Scientist: The target is a DUF732 domain-containing protein from Mycobacterium, or possibly one domain of it: MALLAIGYAPAPAAHADATENLLSAVAQARAGTSCGALRPNPVVDQVAAKINQSTQDYMEHRATQTPLYDPLTGLKILGYGGSKASLLQGASTSDADSIKALILQGYNKIPDCTFADIGANMQQNERTGYWLTAVVLAGP

The starting binder is a nanobody: QVQLVESGGGLVQPGRSLRLSCAASGYTGRIFSMAWYRQAPGKQRELVASILEIGVPEYADSVKGRFTISRDNGKNTVYLQMNSLKPEDTAVYYCNVDDDDYWGQGTQVTVSS

Computed backbone of the complex, before any changes:
Amino acid sequence: MALLAIGYAPAPAAHADATENLLSAVAQARAGTSCGALRPNPVVDQVAAKINQSTQDYMEHRATQTPLYDPLTGLKILGYGGSKASLLQGASTSDADSIKALILQGYNKIPDCTFADIGANMQQNERTGYWLTAVVLAGP
Amino acid sequence: QVQLVESGGGLVQPGRSLRLSCAASGYTGRIFSMAWYRQAPGKQRELVASILEIGVPEYADSVKGRFTISRDNGKNTVYLQMNSLKPEDTAVYYCNVDDDDYWGQGTQVTVSS
């Protein structure tokens, strides 16, 4: 198993700063609730990224299957120990508006105190200019 | 039982507008993609527009700028606003869900002077 840094360079559409902004926005929304903070989790990040990539593959006609919707299956495969998960998504031609769309979609999930962990991913589809946001909330 | 019911077609003069609707019923899960296809006599069915659950649209080149696709996820309903209609838009319009091979009966759009 050779893990070469050159082979793991992110695609030009993947944007780490945008993903950090998404994570920060959800954390701020969570802080306004009665719940404890969500813990960023690399396994949960990987699931969010896989979901976003599957959406892009479908948009670009590289896949005939619909994108991944069920975050719990991916979490279990990657060894996450909890049994609860929810997927939040957004899309817009503006990164900020894509984040806003996700936050609005998540109005009743972000205050659910049974979620303990979070993963996030943002990617921009180069052909259309759309920013795709994915957040996975996970818990025991 | 899943059903796709298209409506809103008709006979209109060039330059006018129509709005198509398609309600999808009988689906128990998420519908990822909703789309409009059209088929003119003697031609193959072609994609007109599609829209993802998250709201990202795509359009055939021949309709960009004239047609707008939208959906209401709460009603599992997709719409096609067709402006500046041309005779070459004449076809039976079909909606489709998740690129499945199930099709409704379609709705006829005829653009003629």
């Amino acid at each position: 198993m050779a893990l070469l840094a050159i082979g793991y360079a992110p695609a030009p559409a993947a944007h780490a700063d945008a993903t950090e902004n998404l994570l920060s926005a959800v954390a701020q929304a969570r802080a306004g609730t009665s719940c404890g903070a969500l813990r960023p989790n690399p396994v949960v990040d990987q699931v969010a990224a896989k979901i976003n990539q599957s959406t892009q593959d479908y948009m670009e006609h590289r896949a005939t299957q619909t994108p991944l919707y069920d975050p719990l299956t991916g979490l279990k495969i990657l060894g996450y120990g909890g049994s609860k998960a929810s997927l939040l998504q957004g899309a817009s031609t503006s990164d900020a508006d894509s984040i806003k769309a996700l936050i609005l979609q998540g109005y009743n999930k972000i205050p659910d105190c049974t979620f303990a962990d979070i993963g996030a991913n943002m990617q921009q589809n180069e052909r259309t200019g759309y920013w795709l946001t994915a957040v996975v909330l996970a818990g025991p | 039982q899943v059903q796709l019911v298209e409506s809103g077609g008709g006979l209109v003069q060039p330059g006018r507008s129509l709005r198509l609707s398609c309600a999808a019923s009988g689906y128990t899960g998420r519908i990822f993609s909703m789309a409009w296809y059209r088929q003119a006599p003697g031609k193959q069915r072609e994609l007109v527009a599609s829209i993802l659950e998250i709201g990202v649209p795509e359009y055939a080149d021949s309709v960009k700028g004239r047609f707008t696709i939208s959906r209401d996820n709460g009603k599992n309903t997709v719409y096609l606003q067709m402006n500046s209609l041309k005779p070459e838009d004449t076809a039976v319009y079909y909606c489709n869900v998740d690129d499945d091979d199930y099709w409704g009966q379609g709705t006829q759009v005829t653009v003629s002077s």

How does it sit?

Colleague: The structures and binding changes here are all model predictions, not observations. Numbering is sequential along each chain, not by an antibody scheme.

In CDR1, the binder's F32 rests against target Y58, T66, P67 and Y69. Its S33 also meets Y58, while its R30 lies against Y69 and hydrogen-bonds to Q89. In CDR2, binder L52 touches the helical Y58 and M59, and I54 covers the strand residues Q89 and A91. Binder V56 and P57 flank target Y130, and binder E58 forms a salt bridge with R127. In CDR3, binder D98 contacts target T66, and D99 hydrogen-bonds to target Y58.

Scientist: Take that as the reference, replaced whenever a mutant improves on it. What does V to I at binder position 56 do?

Colleague: Predicted affinity is about the same. Valine touches target Y130, and the longer isoleucine also reaches M59 and A91, to no evident benefit. V56 stays.

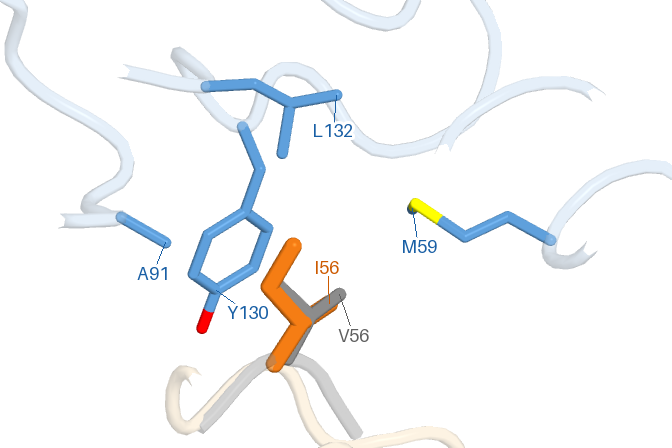
V to I at position 56, with the old side chain gray, the new one orange, and target M59, A91, Y130 and L132 blue. Each close-up shows one of several predicted models, with close polar atoms joined by dashes; the text follows the consensus of the predictions, so the two can differ.

Scientist: And I to N at position 31, in CDR1?

Colleague: That mutant is a better predicted binder and becomes the reference. Neither residue keeps a steady contact with the target. Binder R30 picks up target T66, while the hydrogen bonds to Q89 and Y58 disappear. A polar side chain may suit this loop position, but the contacts don't explain the gain.

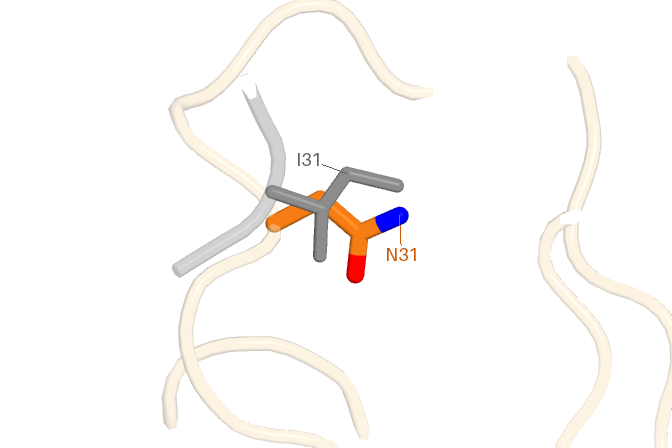
I to N at position 31, with no target residue near enough to show.

Scientist: What about S to K at position 33?

Colleague: Predicted binding is stronger, so K33 is carried forward. Both residues touch target Y58, which binder L52 now leaves. Lysine's long chain and positive charge may complement the aromatic ring better than a small serine does.

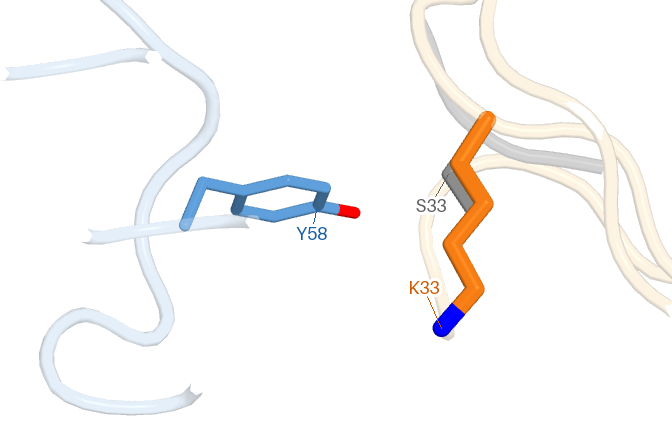
S to K at position 33, with target Y58.

Scientist: In CDR3, D to R at position 99?

Colleague: Predicted affinity is much lower. Aspartate only grazes target Y58 in this reference. Arginine hydrogen-bonds to the target's T64 backbone, and binder L52 regains Y58, but binder R30 and D98 both lose T66. The long, oppositely charged side chain may unsettle that patch.

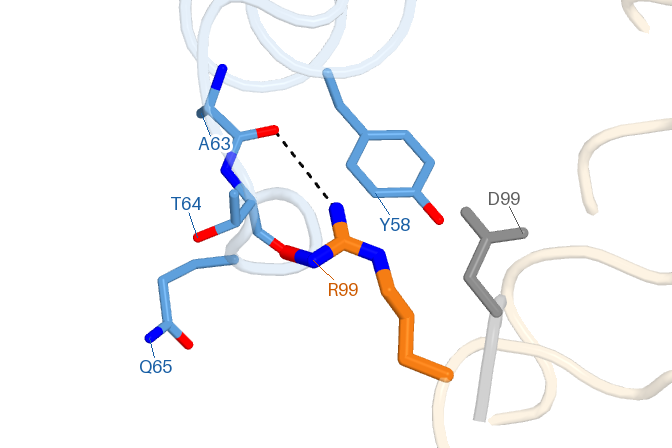
D to R at position 99, with target Y58, A63, T64 and Q65.

Scientist: Next door, D to N at position 98?

Colleague: It performs about equally in silico, and D98 stays. The similarly shaped asparagine keeps the contact with target T66, suggesting the charge is dispensable. Binder R30 trades T66 for hydrogen bonds to Q89 and the P67 backbone.

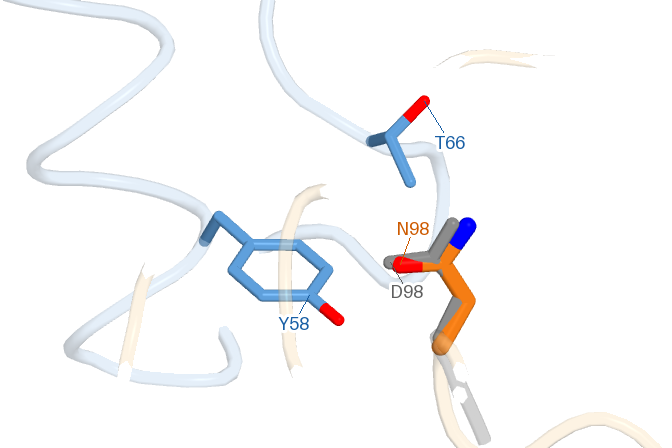
D to N at position 98, with target Y58 and T66.

Scientist: How does F to W at position 32 fare?

Colleague: It is a far poorer predicted binder. Both rings touch target T55, Y58, T66 and P67, though binder R30 loses T66. The larger indole may fit awkwardly between the target's helix and loop.

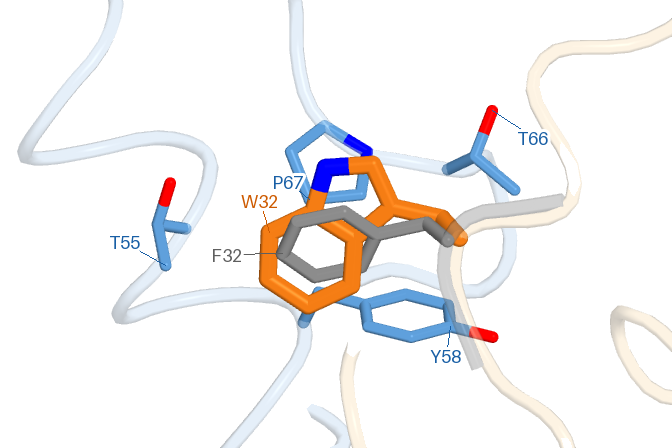
F to W at position 32, with target T55, Y58, T66 and P67.

Scientist: Suppose the change is D to H at position 98.

Colleague: The mutant underperforms in silico. Histidine gives up target T66 and only brushes Y58. Binder R30 also leaves T66, while L52 regains Y58. A ring seems unable to sit where aspartate or asparagine does.

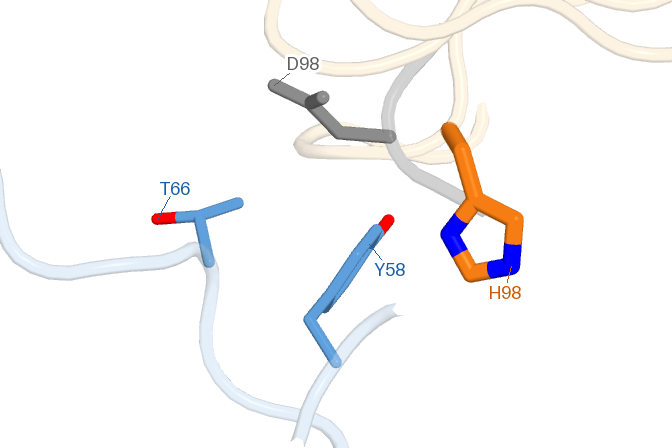
D to H at position 98, with target Y58 and T66.

Scientist: And D to G at position 98?

Colleague: Predicted binding is much weaker. Glycine makes no lasting contact, and target T66 again loses both binder partners. Binder L52 and V56 gain Y58 and M59 respectively, without compensating. Removing the side chain may also loosen CDR3.

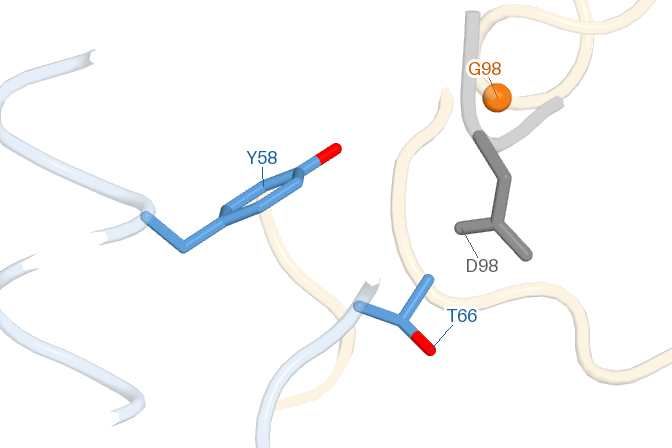
D to G at position 98, with target Y58 and T66.

Scientist: Back in CDR1, R to V at position 30?

Colleague: Predicted affinity is lower. Valine still touches target T66 and Y69, and binder L52 regains Y58, so no lost contact explains it. Arginine's reach and hydrogen-bonding ability may suit this loop better.

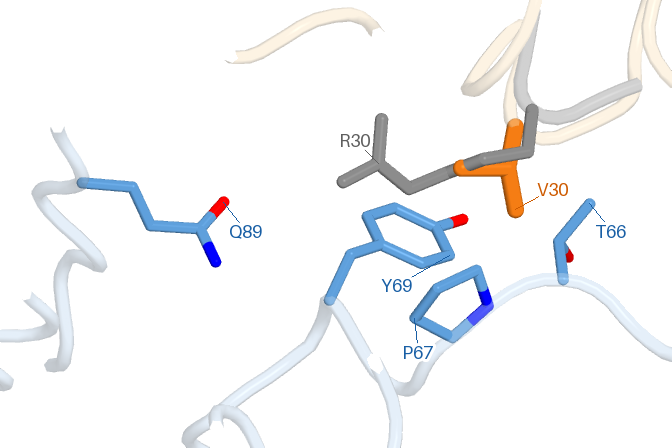
R to V at position 30, with target T66, P67, Y69 and Q89.

Scientist: What happens with I to Y at position 54, in CDR2?

Colleague: It underperforms badly in silico. Tyrosine meets target Q89 and A91, as isoleucine does. Binder R30 swaps T66 for a hydrogen bond to the P67 backbone, and D99 bonds to Y58 again, yet neither rescues it. The ring may be too bulky against this strand.

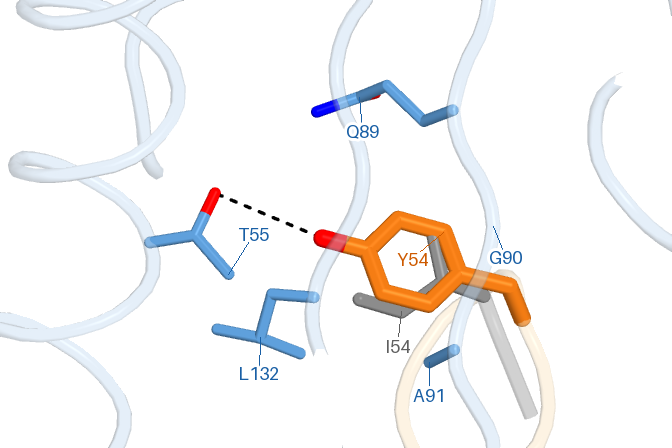
I to Y at position 54, with target T55, Q89, G90, A91 and L132.

Scientist: P to K at position 57?

Colleague: This mutant outperforms the reference in silico and replaces it. Proline rests against target Y130, whereas lysine hydrogen-bonds to it through its own backbone. Proline lacks a backbone NH and restricts the chain, so the gain may owe little to lysine's charge. Binder R30 and D99 also gain hydrogen bonds, to the target's P67 backbone and Y58 respectively.

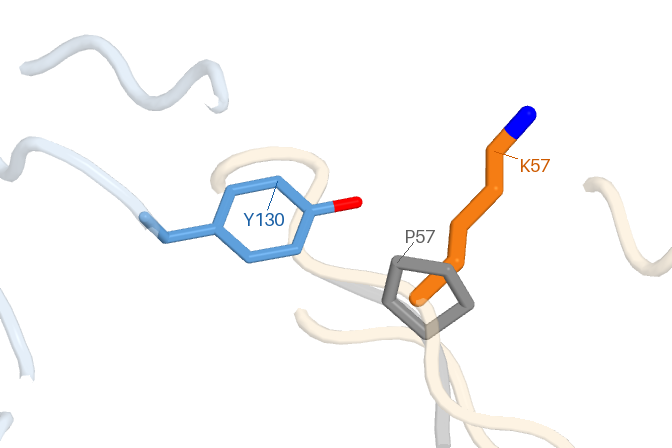
P to K at position 57, with target Y130.

Scientist: On that background, what does D to R at position 99 do?

Colleague: It is a poorer predicted binder. Aspartate's hydrogen bond to target Y58 goes, and arginine finds no steady partner. As before, binder R30 and D98 lose T66, which again suggests a disturbance beyond the changed residue.

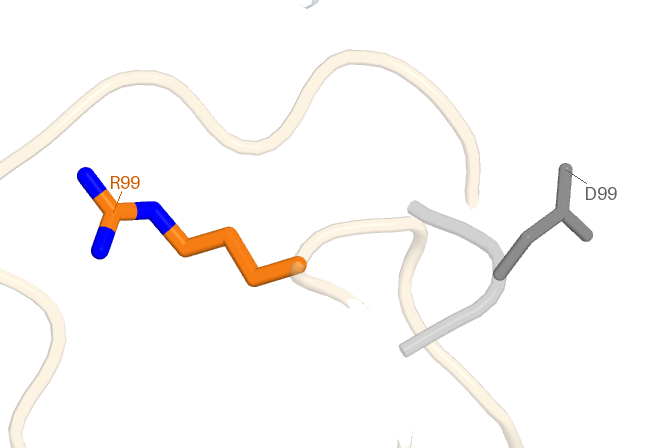
D to R at position 99, with the old binder overlaid on the new pose and no target residue near enough to show.

Scientist: How about G to F at position 55?

Colleague: Predicted affinity falls sharply. Glycine lightly brushes target Y130, but the mutant cannot be placed reliably on the target, so its contacts are unknown. CDR2 may need glycine's small size or backbone freedom.

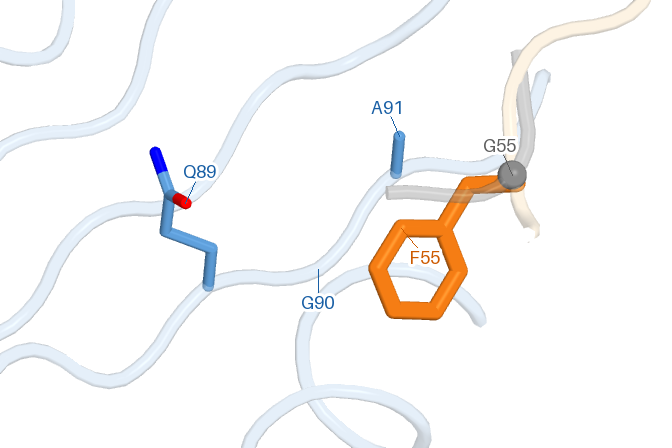
G to F at position 55, with target Q89, G90 and A91.

Scientist: And D to N at position 98, now with K57 present?

Colleague: Predicted binding is again essentially unchanged, so D98 remains. Asparagine keeps target T66. Binder R30 exchanges T66 for a hydrogen bond to Q89, and D99 loses its bond to Y58. Those neighboring contacts can apparently rearrange at little cost.

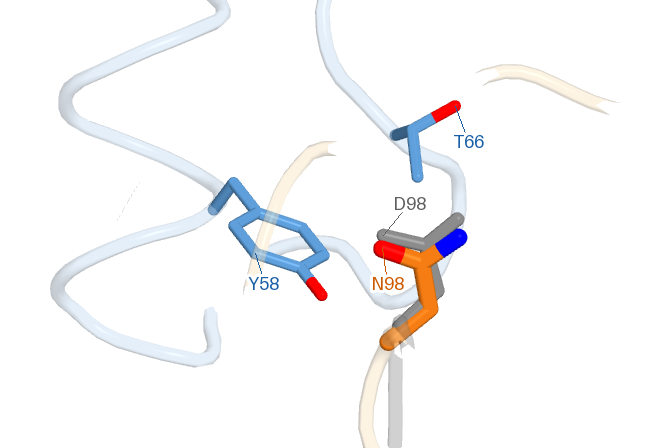
D to N at position 98, with target Y58 and T66.

Scientist: What of E to L at binder position 58?

Colleague: Predicted binding is far weaker. Leucine keeps the contact with target T128 but cannot replace glutamate's salt bridge to R127, and the binder shifts on the target. That charge pair probably anchors this edge of the interface.

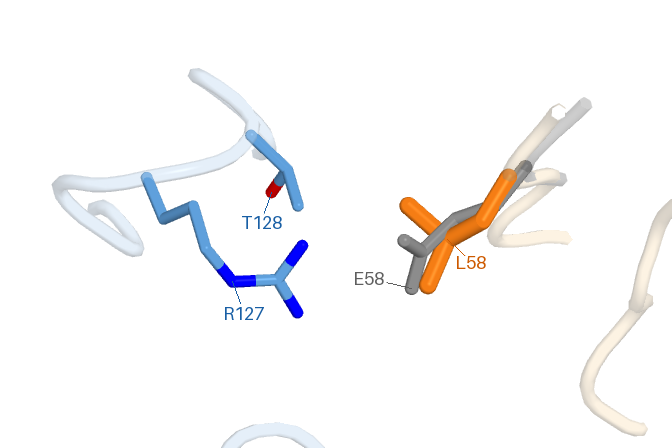
E to L at position 58, with target R127 and T128.

Scientist: R to G at position 30?

Colleague: The mutant underperforms in silico. Arginine lies against target T66 and Y69 and hydrogen-bonds to the P67 backbone, and glycine keeps none of this. Since valine also falls short, merely touching this loop seems insufficient.

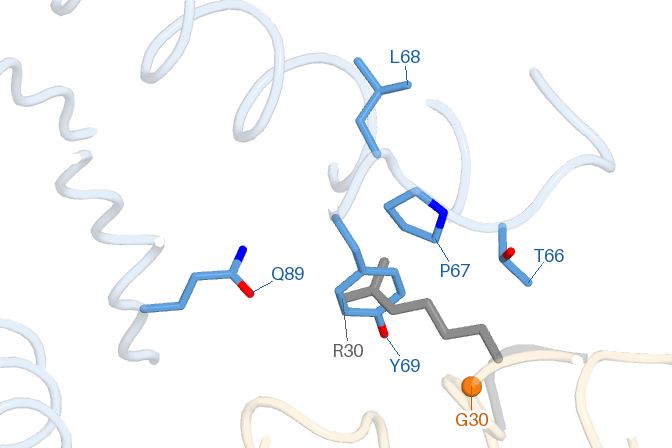
R to G at position 30, with target T66, P67, L68, Y69 and Q89.

Scientist: And F to W at position 32, on the current reference?

Colleague: Predicted affinity is lower, though the drop is smaller than before. Both rings touch target Y58, T66 and P67, so the contacts offer no explanation. A poorer fit for the larger ring remains plausible.

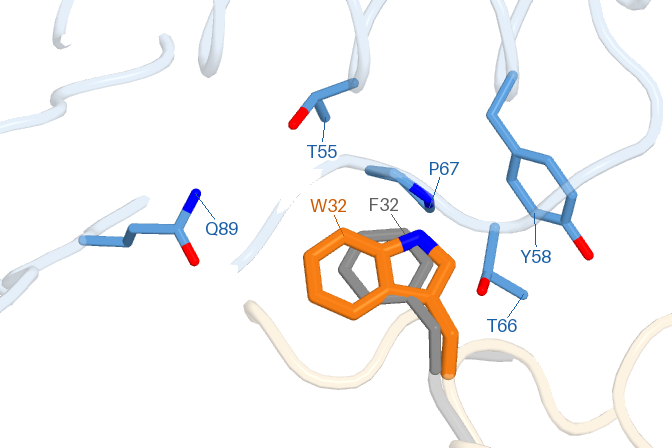
F to W at position 32, with target T55, Y58, T66, P67 and Q89.

Scientist: Which design comes out best overall?

Colleague: The one combining I to N at position 31, S to K at position 33 and P to K at position 57. It is a far better predicted binder than the start, with a confidently modelled interface.

Its sequence is: QVQLVESGGGLVQPGRSLRLSCAASGYTGRNFKMAWYRQAPGKQRELVASILEIGVKEYADSVKGRFTISRDNGKNTVYLQMNSLKPEDTAVYYCNVDDDDYWGQGTQVTVSS

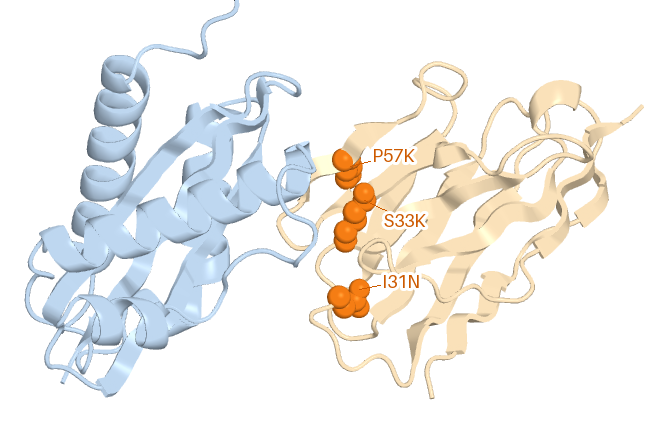
The final complex, with the target pale blue, the binder pale orange and the changed side chains as orange spheres.

Scientist: So what does this target want from a binder?

Colleague: Around target Y58 and the loop from T66 to Y69, the predictions favor arginine at binder position 30, phenylalanine at 32 and lysine at 33, with asparagine over isoleucine at 31. They favor a compact polar residue, aspartate or asparagine, at 98, and aspartate over arginine at 99.

Across target M59, Q89, A91 and Y130, they favor aliphatic side chains: isoleucine at 54 and valine or isoleucine at 56, alongside the untested L52. They also favor glycine at 55, lysine with its hydrogen-bonding backbone at 57, and glutamate at 58 facing target R127.

They weigh against bulkier rings at 32, 54, 55 and 98, trimming the side chains at 30 or 98, reversing the charge at 99, and giving up the salt bridge.